# A minibinder against a VRR-NUC domain-containing protein

The target was a VRR-NUC domain-containing protein from Alphaproteobacteria.

Target sequence: MSFRVLDALPALVHRFGETVNKVPDDRNGRLGLENKKVMGFKTGGGKAIGLDVYPANLDCVRLWIEPPAPPPMAGIILLEPKKCADLRRRELSALADAKGIYIEAKSRTAFEALLEWYS

Starting binder: MKTYLISDGIKEGTTTDVYYSIRQIMKDLRARGLKPRVLINKYDHKGKEIFLVLIKVGKKSSALVIEEL

Here is the predicted structure of the unmutated complex.
């Protein structure tokens, strides 16, 4: 049983509302956030989250959060720092240029625990 | 025509139905007053379509996951 971006993204919407990304009106021929690698959110406390939505990473759940790194948590893997130009937007700049802690969450339970800690 | 699996990522059940495209699904959602917006438009490893669509029920936001079978 795998935990994927499609499983994680509804949880982020539920917890934090709409993404910080501008979503075009689909009636104008556009469909979604084409060519984006990061779906961004802000917590209630104003902290940034960047969900990695690059096509090669859709079958897992990887994300950037603001320092400091979380304490050891079951199912949470700290990955090597990763740059992504999409993090340079104003709402996510704390994560940009490898400043963000890059993390993989292996399960829904791990992901929800991480979000609860981070909020 | 394509078969789509449509699920609520939170609590609602899963439905399967046949449409020409995601745009027809969006048209139906708009007709139901759900104010849909596509957040994700991607393909999986098998080349099947994946969409995540934000809807509103009253003032609450929810997400639908739509996958081509």
């Amino acid at each position: 049983m795998s935990f994927r971006v499609l499983d994680a993204l509804p949880a982020l919407v539920h917890r934090f509302g709409e993404t910080v990304n501008k979503v075009p009106d689909d009636r104008n021929g556009r469909l979604g956030l084409e060519n984006k690698k990061v779906m961004g959110f802000k917590t209630g406390g104003g902290k940034a989250i960047g969900l990695d939505v690059y096509p090669a990473n859709l079958d897992c759940v990887r994300l950037w959060i603001e320092p400091p790194a979380p304490p050891p948590m079951a199912g949470i893997i700290l990955l090597e720092p990763k740059k992504c130009a999409d993090l340079r937007r104003r709402e996510l700049s704390a994560l940009a240029d490898a400043k963000g802690i890059y993390i993989e969450a292996k399960s829904r339970t791990a992901f929800e625990a991480l979000l609860e800690w981070y909020s | 025509m394509k078969t789509y699996l449509i699920s609520d990522g939170i609590k609602e059940g899963t439905t399967t139905d046949v449409y020409y495209s995601i745009r027809q699904i969006m048209k139906d959602l708009r007709a139901r007053g759900l104010k849909p917006r596509v957040l994700i438009n991607k393909y999986d490893h098998k080349g099947k379509e994946i969409f995540l669509v934000l809807i509103k029920v009253g003032k609450k936001s929810s997400a639908l996951v739509i996958e081509e079978l």

All structures and binding effects here were predicted by a model, and experiments might show otherwise.

## The helix and the face of the sheet

The first candidate, Arg23→Asn + Arg30→Gln + Asn41→Val, was less likely to bind, by the model, than the starting design, which remained the template. In the binder's helix, Arg23 had hydrogen-bonded to the backbone of target Asp26 and Gly29, and Arg30 had formed a salt bridge with Asp26. The candidate could not be placed reliably. Shorter, neutral side chains may have missed these partners, though Asn41 had also touched target Leu31.

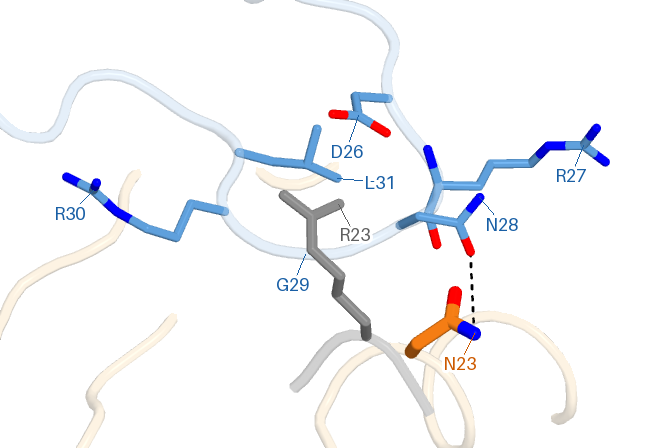
Arg23→Asn near target Asp26, Gly29 and Leu31, with the old side chain gray, the new one orange and target residues blue. Only one of the repeated predictions is pictured each time, with dashes for its possible hydrogen bonds; the text counts only contacts that most of the models share.

Gly9→Tyr + Leu52→Val + Ala63→Glu had a negative predicted effect. Binder Leu52 had rested on target Leu9 and Pro10, and Ala63 on Pro10. No dependable complex emerged, but less bulk and an added charge plausibly suited this nonpolar patch poorly.

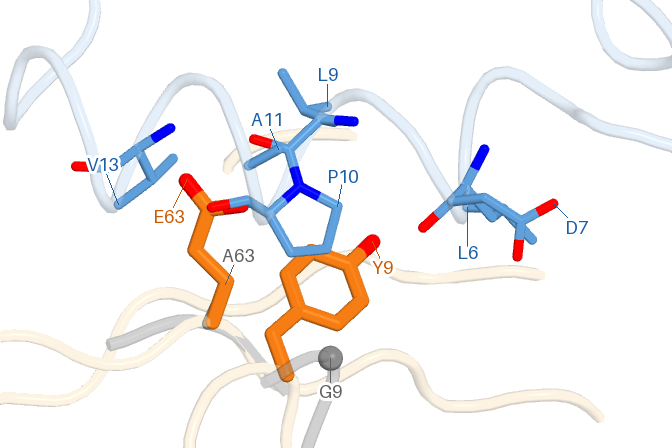
Gly9→Tyr + Ala63→Glu, overlaid on the template's pose, near target Leu6, Leu9, Pro10 and Val13.

With Arg30→Trp + Leu52→Phe + Glu67→Met, predicted binding was essentially unchanged, and the template stayed. Binder Phe52 kept target Leu9 and exchanged Pro10 for Val5 and Val53, while Trp30 gave up the salt bridge and Met67 only grazed target Leu6. New hydrophobic packing may have offset the losses.

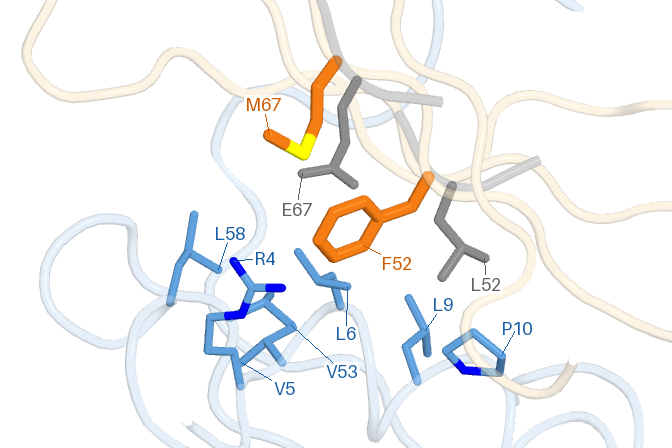
Leu52→Phe + Glu67→Met near target Arg4, Val5, Leu6, Leu9 and Val53.

The model rated Gly9→Phe + Arg23→Asp + Arg37→Ile less likely to bind. Its placement was uncertain, but binder Asp23 could not donate arginine's hydrogen bonds and might have repelled target Asp26. Replacing binder Arg37, which had lain against target Val23, could also have contributed.

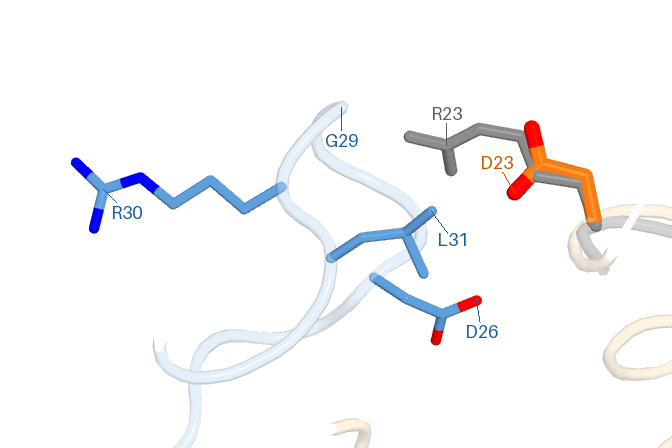
Arg23→Asp, overlaid on the template's pose, near target Asp26, Gly29 and Leu31.

## The third and fourth strands

For Gly9→Thr + Leu39→His + Glu67→Asp, the predicted effect was negative. Leu39, on the binder's third strand, had touched target Met39 and shared a backbone hydrogen bond with Leu33, whereas the other two positions had scarcely reached the target. Polarity at position 39 was therefore a plausible cause, with no reliable structure to confirm it.

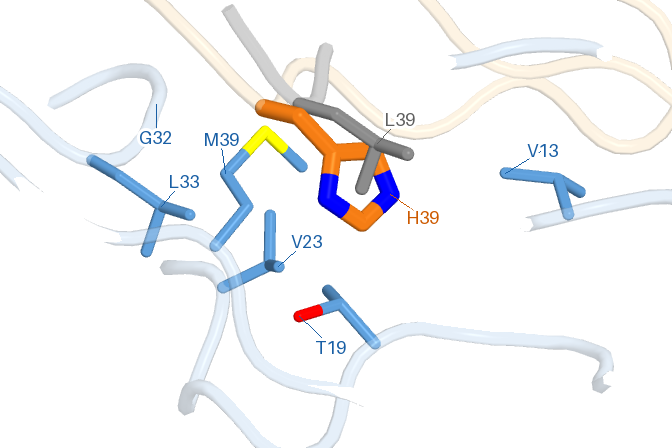
Leu39→His near target Val23, Leu33 and Met39.

Leu39→Asn + Lys42→Tyr + Ile50→Tyr also lowered the modelled likelihood of binding. Binder position 39 again became polar, while bulky rings replaced side chains that had met target Leu58 and Leu6. The binding arrangement was unresolved, and the effects could not be separated.

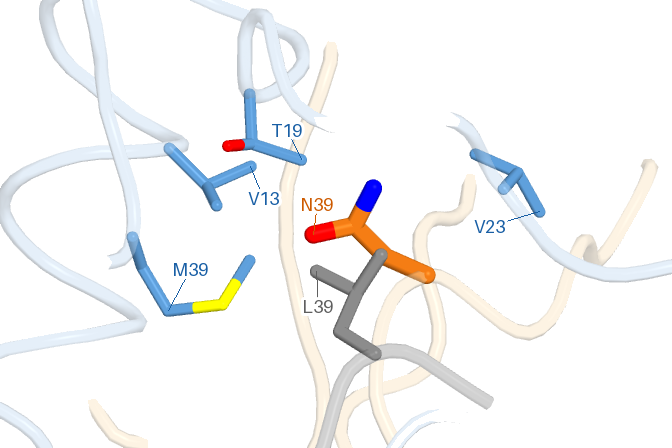
Leu39→Asn near target Val13, Thr19, Val23 and Met39.

Met1→Pro + Leu54→Phe had a large positive predicted effect and became the template. Binder Leu54 had touched only target Val13, but Phe54 also reached Leu9, Thr19 and Met39. The binder shifted, bringing Tyr19 against target Leu31, and Arg37 and Leu39 against target Pro24, while losing the backbone bond to Leu33. Pro1 made no lasting contact, so broader packing by the ring seemed the likelier cause, although neither mutation was tested alone.

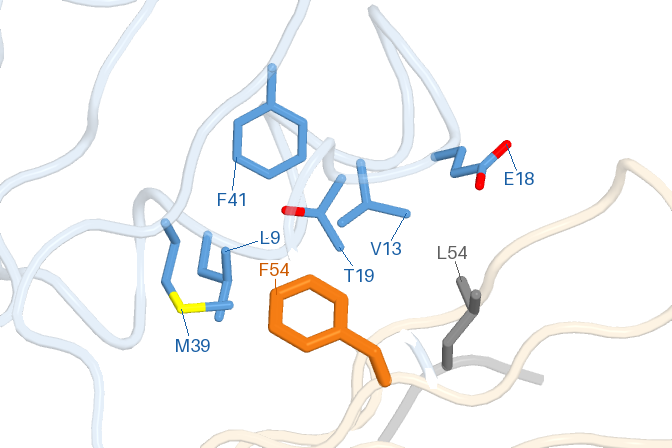
Leu54→Phe near target Leu9, Val13, Thr19 and Met39.

Leu39→Met + Glu49→Asp + Phe54→Leu was far more likely still to bind, by the model, and replaced the template. Binder Met39 kept target Val23 and Glu34 and traded Pro24 for Lys36. Binder Asn41 gained packing with target Lys36 and Met39, and Lys42 gained a backbone hydrogen bond with target Glu34. The restored Leu54 now met target Thr19, Asn21 and Met39, while Asp49 had no stable partner.

Phenylalanine at position 54 was thus dispensable in this setting. Flexible, nonpolar methionine may have helped the third strand settle against the target's loop, but its share was not isolated.

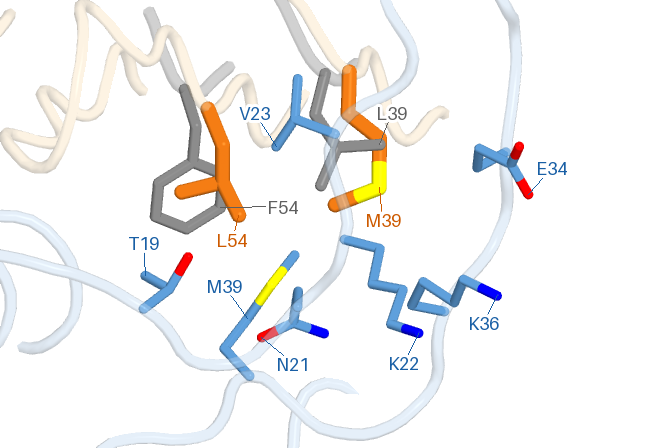
Leu39→Met + Phe54→Leu near target Thr19, Asn21, Val23, Glu34, Lys36 and Met39.

## The fifth strand and the target loop around Leu31

Lys42→His + Ala63→Leu was strongly negative in the prediction. Binder Ala63 had fitted against Leu9 and Val13 on the target's helix, and Lys42 had lain along target Leu33 while pairing with the Glu34 backbone. Leucine may have crowded the helix, or histidine disturbed the pairing; the model offered no trustworthy structure to decide.

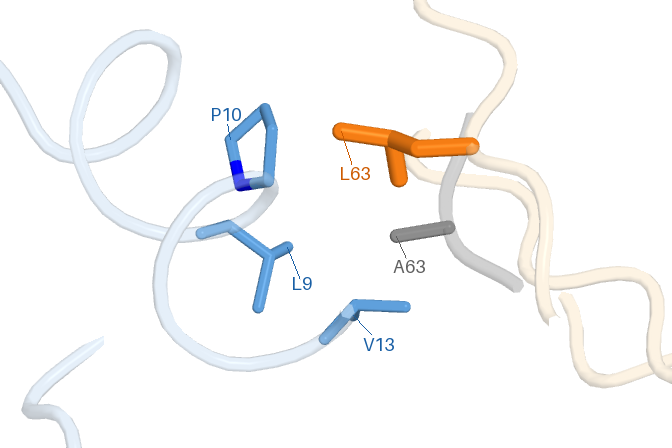
Ala63→Leu near target Leu9, Pro10 and Val13.

Modelled binding became much less likely with Asn41→Ala + Lys60→Pro + Val65→His. Binder Asn41 had hydrogen-bonded to the backbone of target Lys36, and Val65 had covered target Leu6 and Pro10. The candidate found no clear position. Losing the amide, making a nonpolar contact polar and putting proline in a strand were all possible causes.

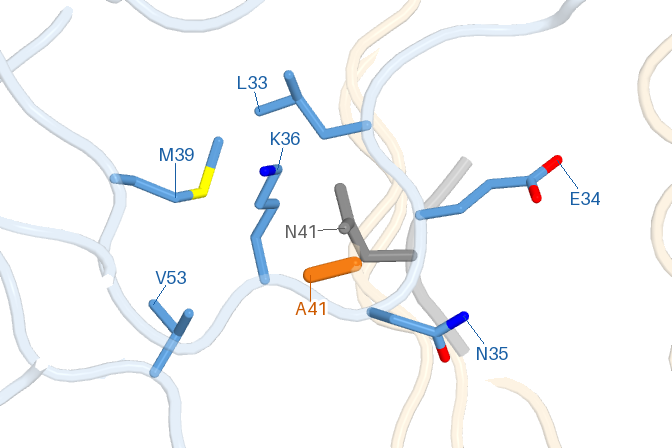
Asn41→Ala near target Glu34, Lys36 and Met39.

Tyr19→Phe + Arg23→Ala was about neutral in the model and was not carried forward. The binder's ring at position 19 moved from target Leu31 to Leu33, while Ala23 lost the hydrogen bond to target Gly29 and only brushed Leu31. Arg23 therefore appeared inessential in this template, a reason for caution in blaming it for the earlier losses.

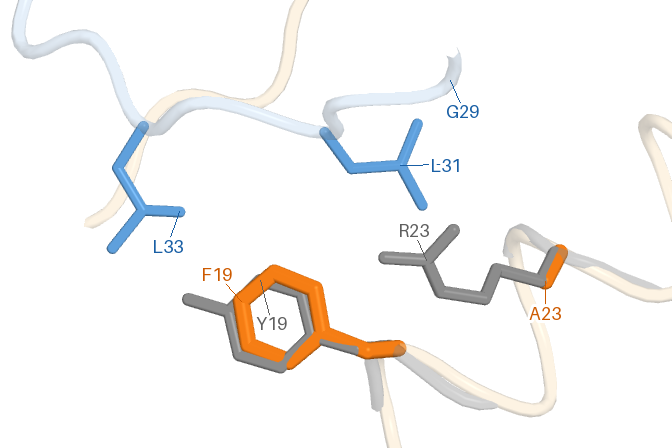
Tyr19→Phe + Arg23→Ala near target Gly29, Leu31 and Leu33.

A large negative predicted effect followed Ile22→Leu + Ile40→Val + Ala63→Asn. Binder Leu22 still touched target Leu31, as Val38 now did, but the shorter Val40 lost that contact while keeping its backbone bonds. Asn63 set a polar amide against target Pro10 and Val13. Binder Met39 and Asn41 also lost their packing with target Lys36, and Lys42 its bond to Glu34, suggesting that small misfits had loosened the third strand.

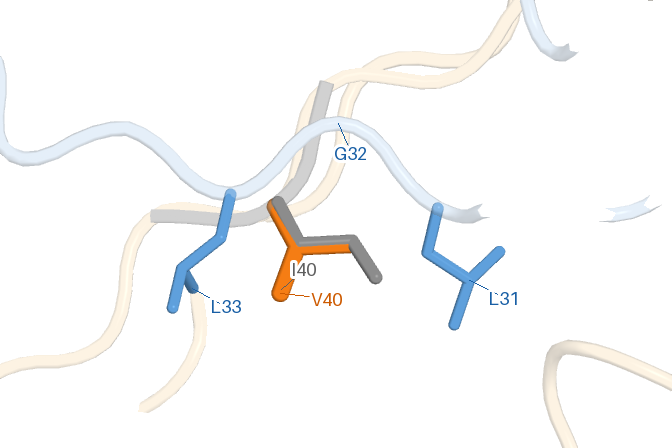
Ile40→Val near target Leu31, Gly32 and Leu33.

## The sheet and its charged rim

Arg37→Lys + Val65→Ala was less likely to bind, according to the model. Binder Lys37 gained a salt bridge with target Asp25 but lost arginine's hydrogen bond to the Val23 backbone. Ala65 kept target Leu6 but no longer reached Pro10, and binder Leu52 parted from target Met39. The salt bridge, and a new hydrogen bond between binder Asp8 and target His14, apparently did not compensate.

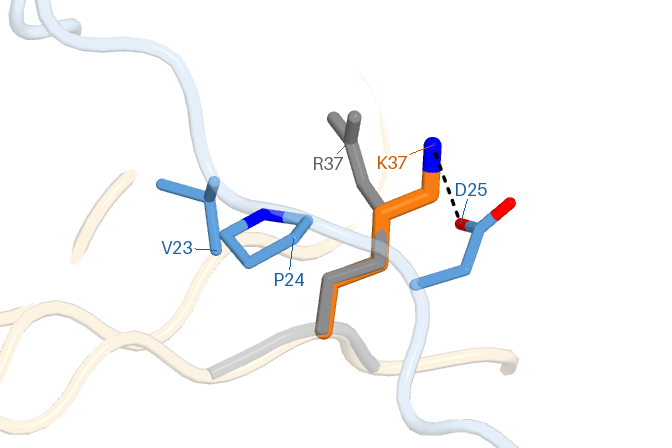
Arg37→Lys near target Val23, Pro24 and Asp25.

The prediction for Tyr43→Asn + His45→Arg + Leu52→Tyr was sharply negative. Binder Tyr43 and His45 had both leaned on target Leu58 and hydrogen-bonded to the backbone of Lys36 and Pro55, respectively. Leu52 had sat among target Val5, Leu9, Met39 and Val53. No convincing complex was obtained. Since an earlier template had tolerated Phe52, the added hydroxyl or the two lost rings may have mattered more than bulk at position 52.

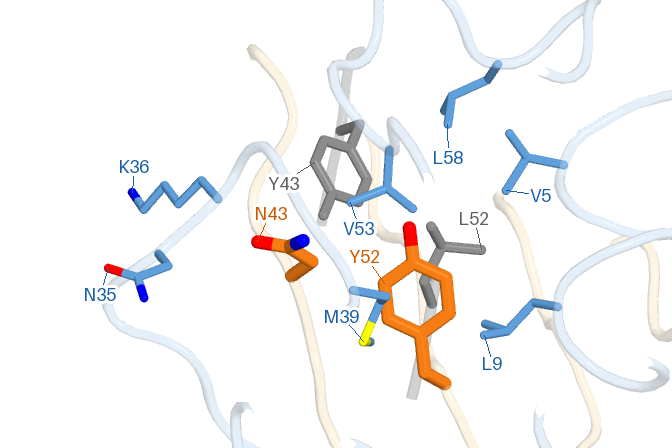
Leu52→Tyr + Tyr43→Asn near target Val5, Leu9, Asn35, Lys36, Val53 and Leu58.

Lys42→Arg + Lys56→Arg + Val65→Leu made binding far less likely in the model. Binder Arg56 lost lysine's salt bridge with target Glu18 and its hydrogen bonds to the Thr19 and Asn21 backbone, lying instead against Val13 and Gly17. Leu65 lost target Pro10. The binder moved, and Arg42 paired with the backbone of target Leu33 and Asn35 rather than Glu34. Although new salt bridges formed, these conservative mutations seemed to have disrupted the strand's alignment.

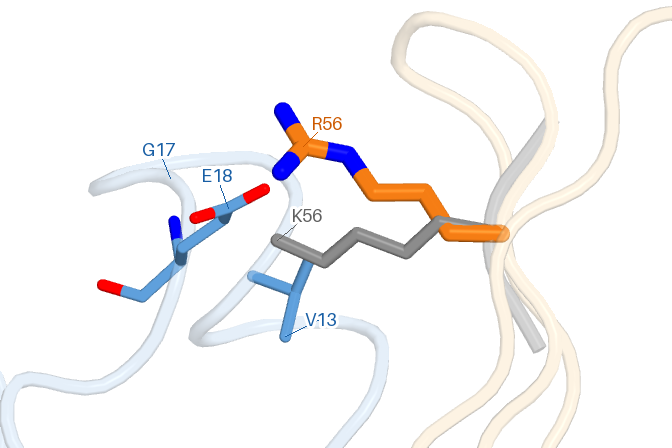
Lys56→Arg, with the template overlaid on the candidate's pose, near target Val13, Gly17 and Glu18.

Ile40→Phe + Lys46→Asn + Glu67→Met had a strongly negative predicted effect. Binder Lys46 and Glu67 had formed salt bridges with target Asp59 and Arg4, which neutral replacements could not keep. Met67 had appeared in a neutral candidate earlier, but before its position held that bridge. Phenylalanine may also have been too large beside target Leu31 and Leu33, though the placement was too uncertain to tell.

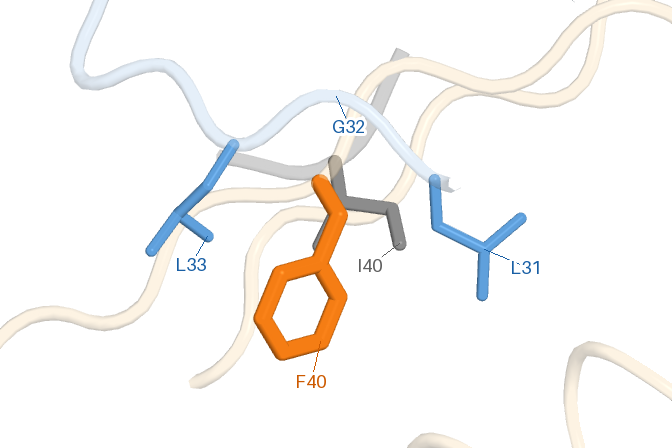
Ile40→Phe, overlaid on the template's pose, near target Leu31, Gly32 and Leu33.

## The interface as a whole

The best design carried Met1→Pro + Leu39→Met + Glu49→Asp. By the model, it was far more likely to bind than the starting design, and its interface was predicted with confidence.

Final binder: PKTYLISDGIKEGTTTDVYYSIRQIMKDLRARGLKPRVMINKYDHKGKDIFLVLIKVGKKSSALVIEEL

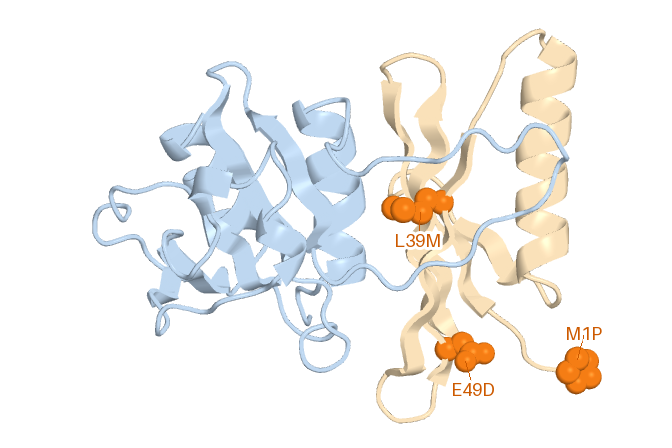
The final complex, with the target pale blue, the binder pale orange and the side chains that differ from the start as orange spheres.

The predictions favored a third strand paired with the target's loop, with binder Ile40 and Lys42 bonding backbone to backbone at target Gly32 and Glu34. Around that pairing, they favored nonpolar methionine at binder position 39, an amide at 41 and rings able to hydrogen-bond at 43 and 45. The target's hydrophobic face suited aliphatic side chains of matched size: binder Ile50, Leu52, Leu54, Val65 and a small Ala63. At the rim, binder Lys46, Lys56 and Glu67 complemented target Asp59, Glu18 and Arg4, and Arg37 reached the Val23 backbone.

Because mutations always came in groups, preferences at single positions remained inferences. Within that limit, the predictions favored avoiding polar residues at binder position 39, larger or polar ones at 63, size changes at 40 and 65, and neutralized salt bridges. Even exchanges of lysine and arginine accompanied predicted losses, whereas helix positions 19 and 23 allowed more freedom in the final template.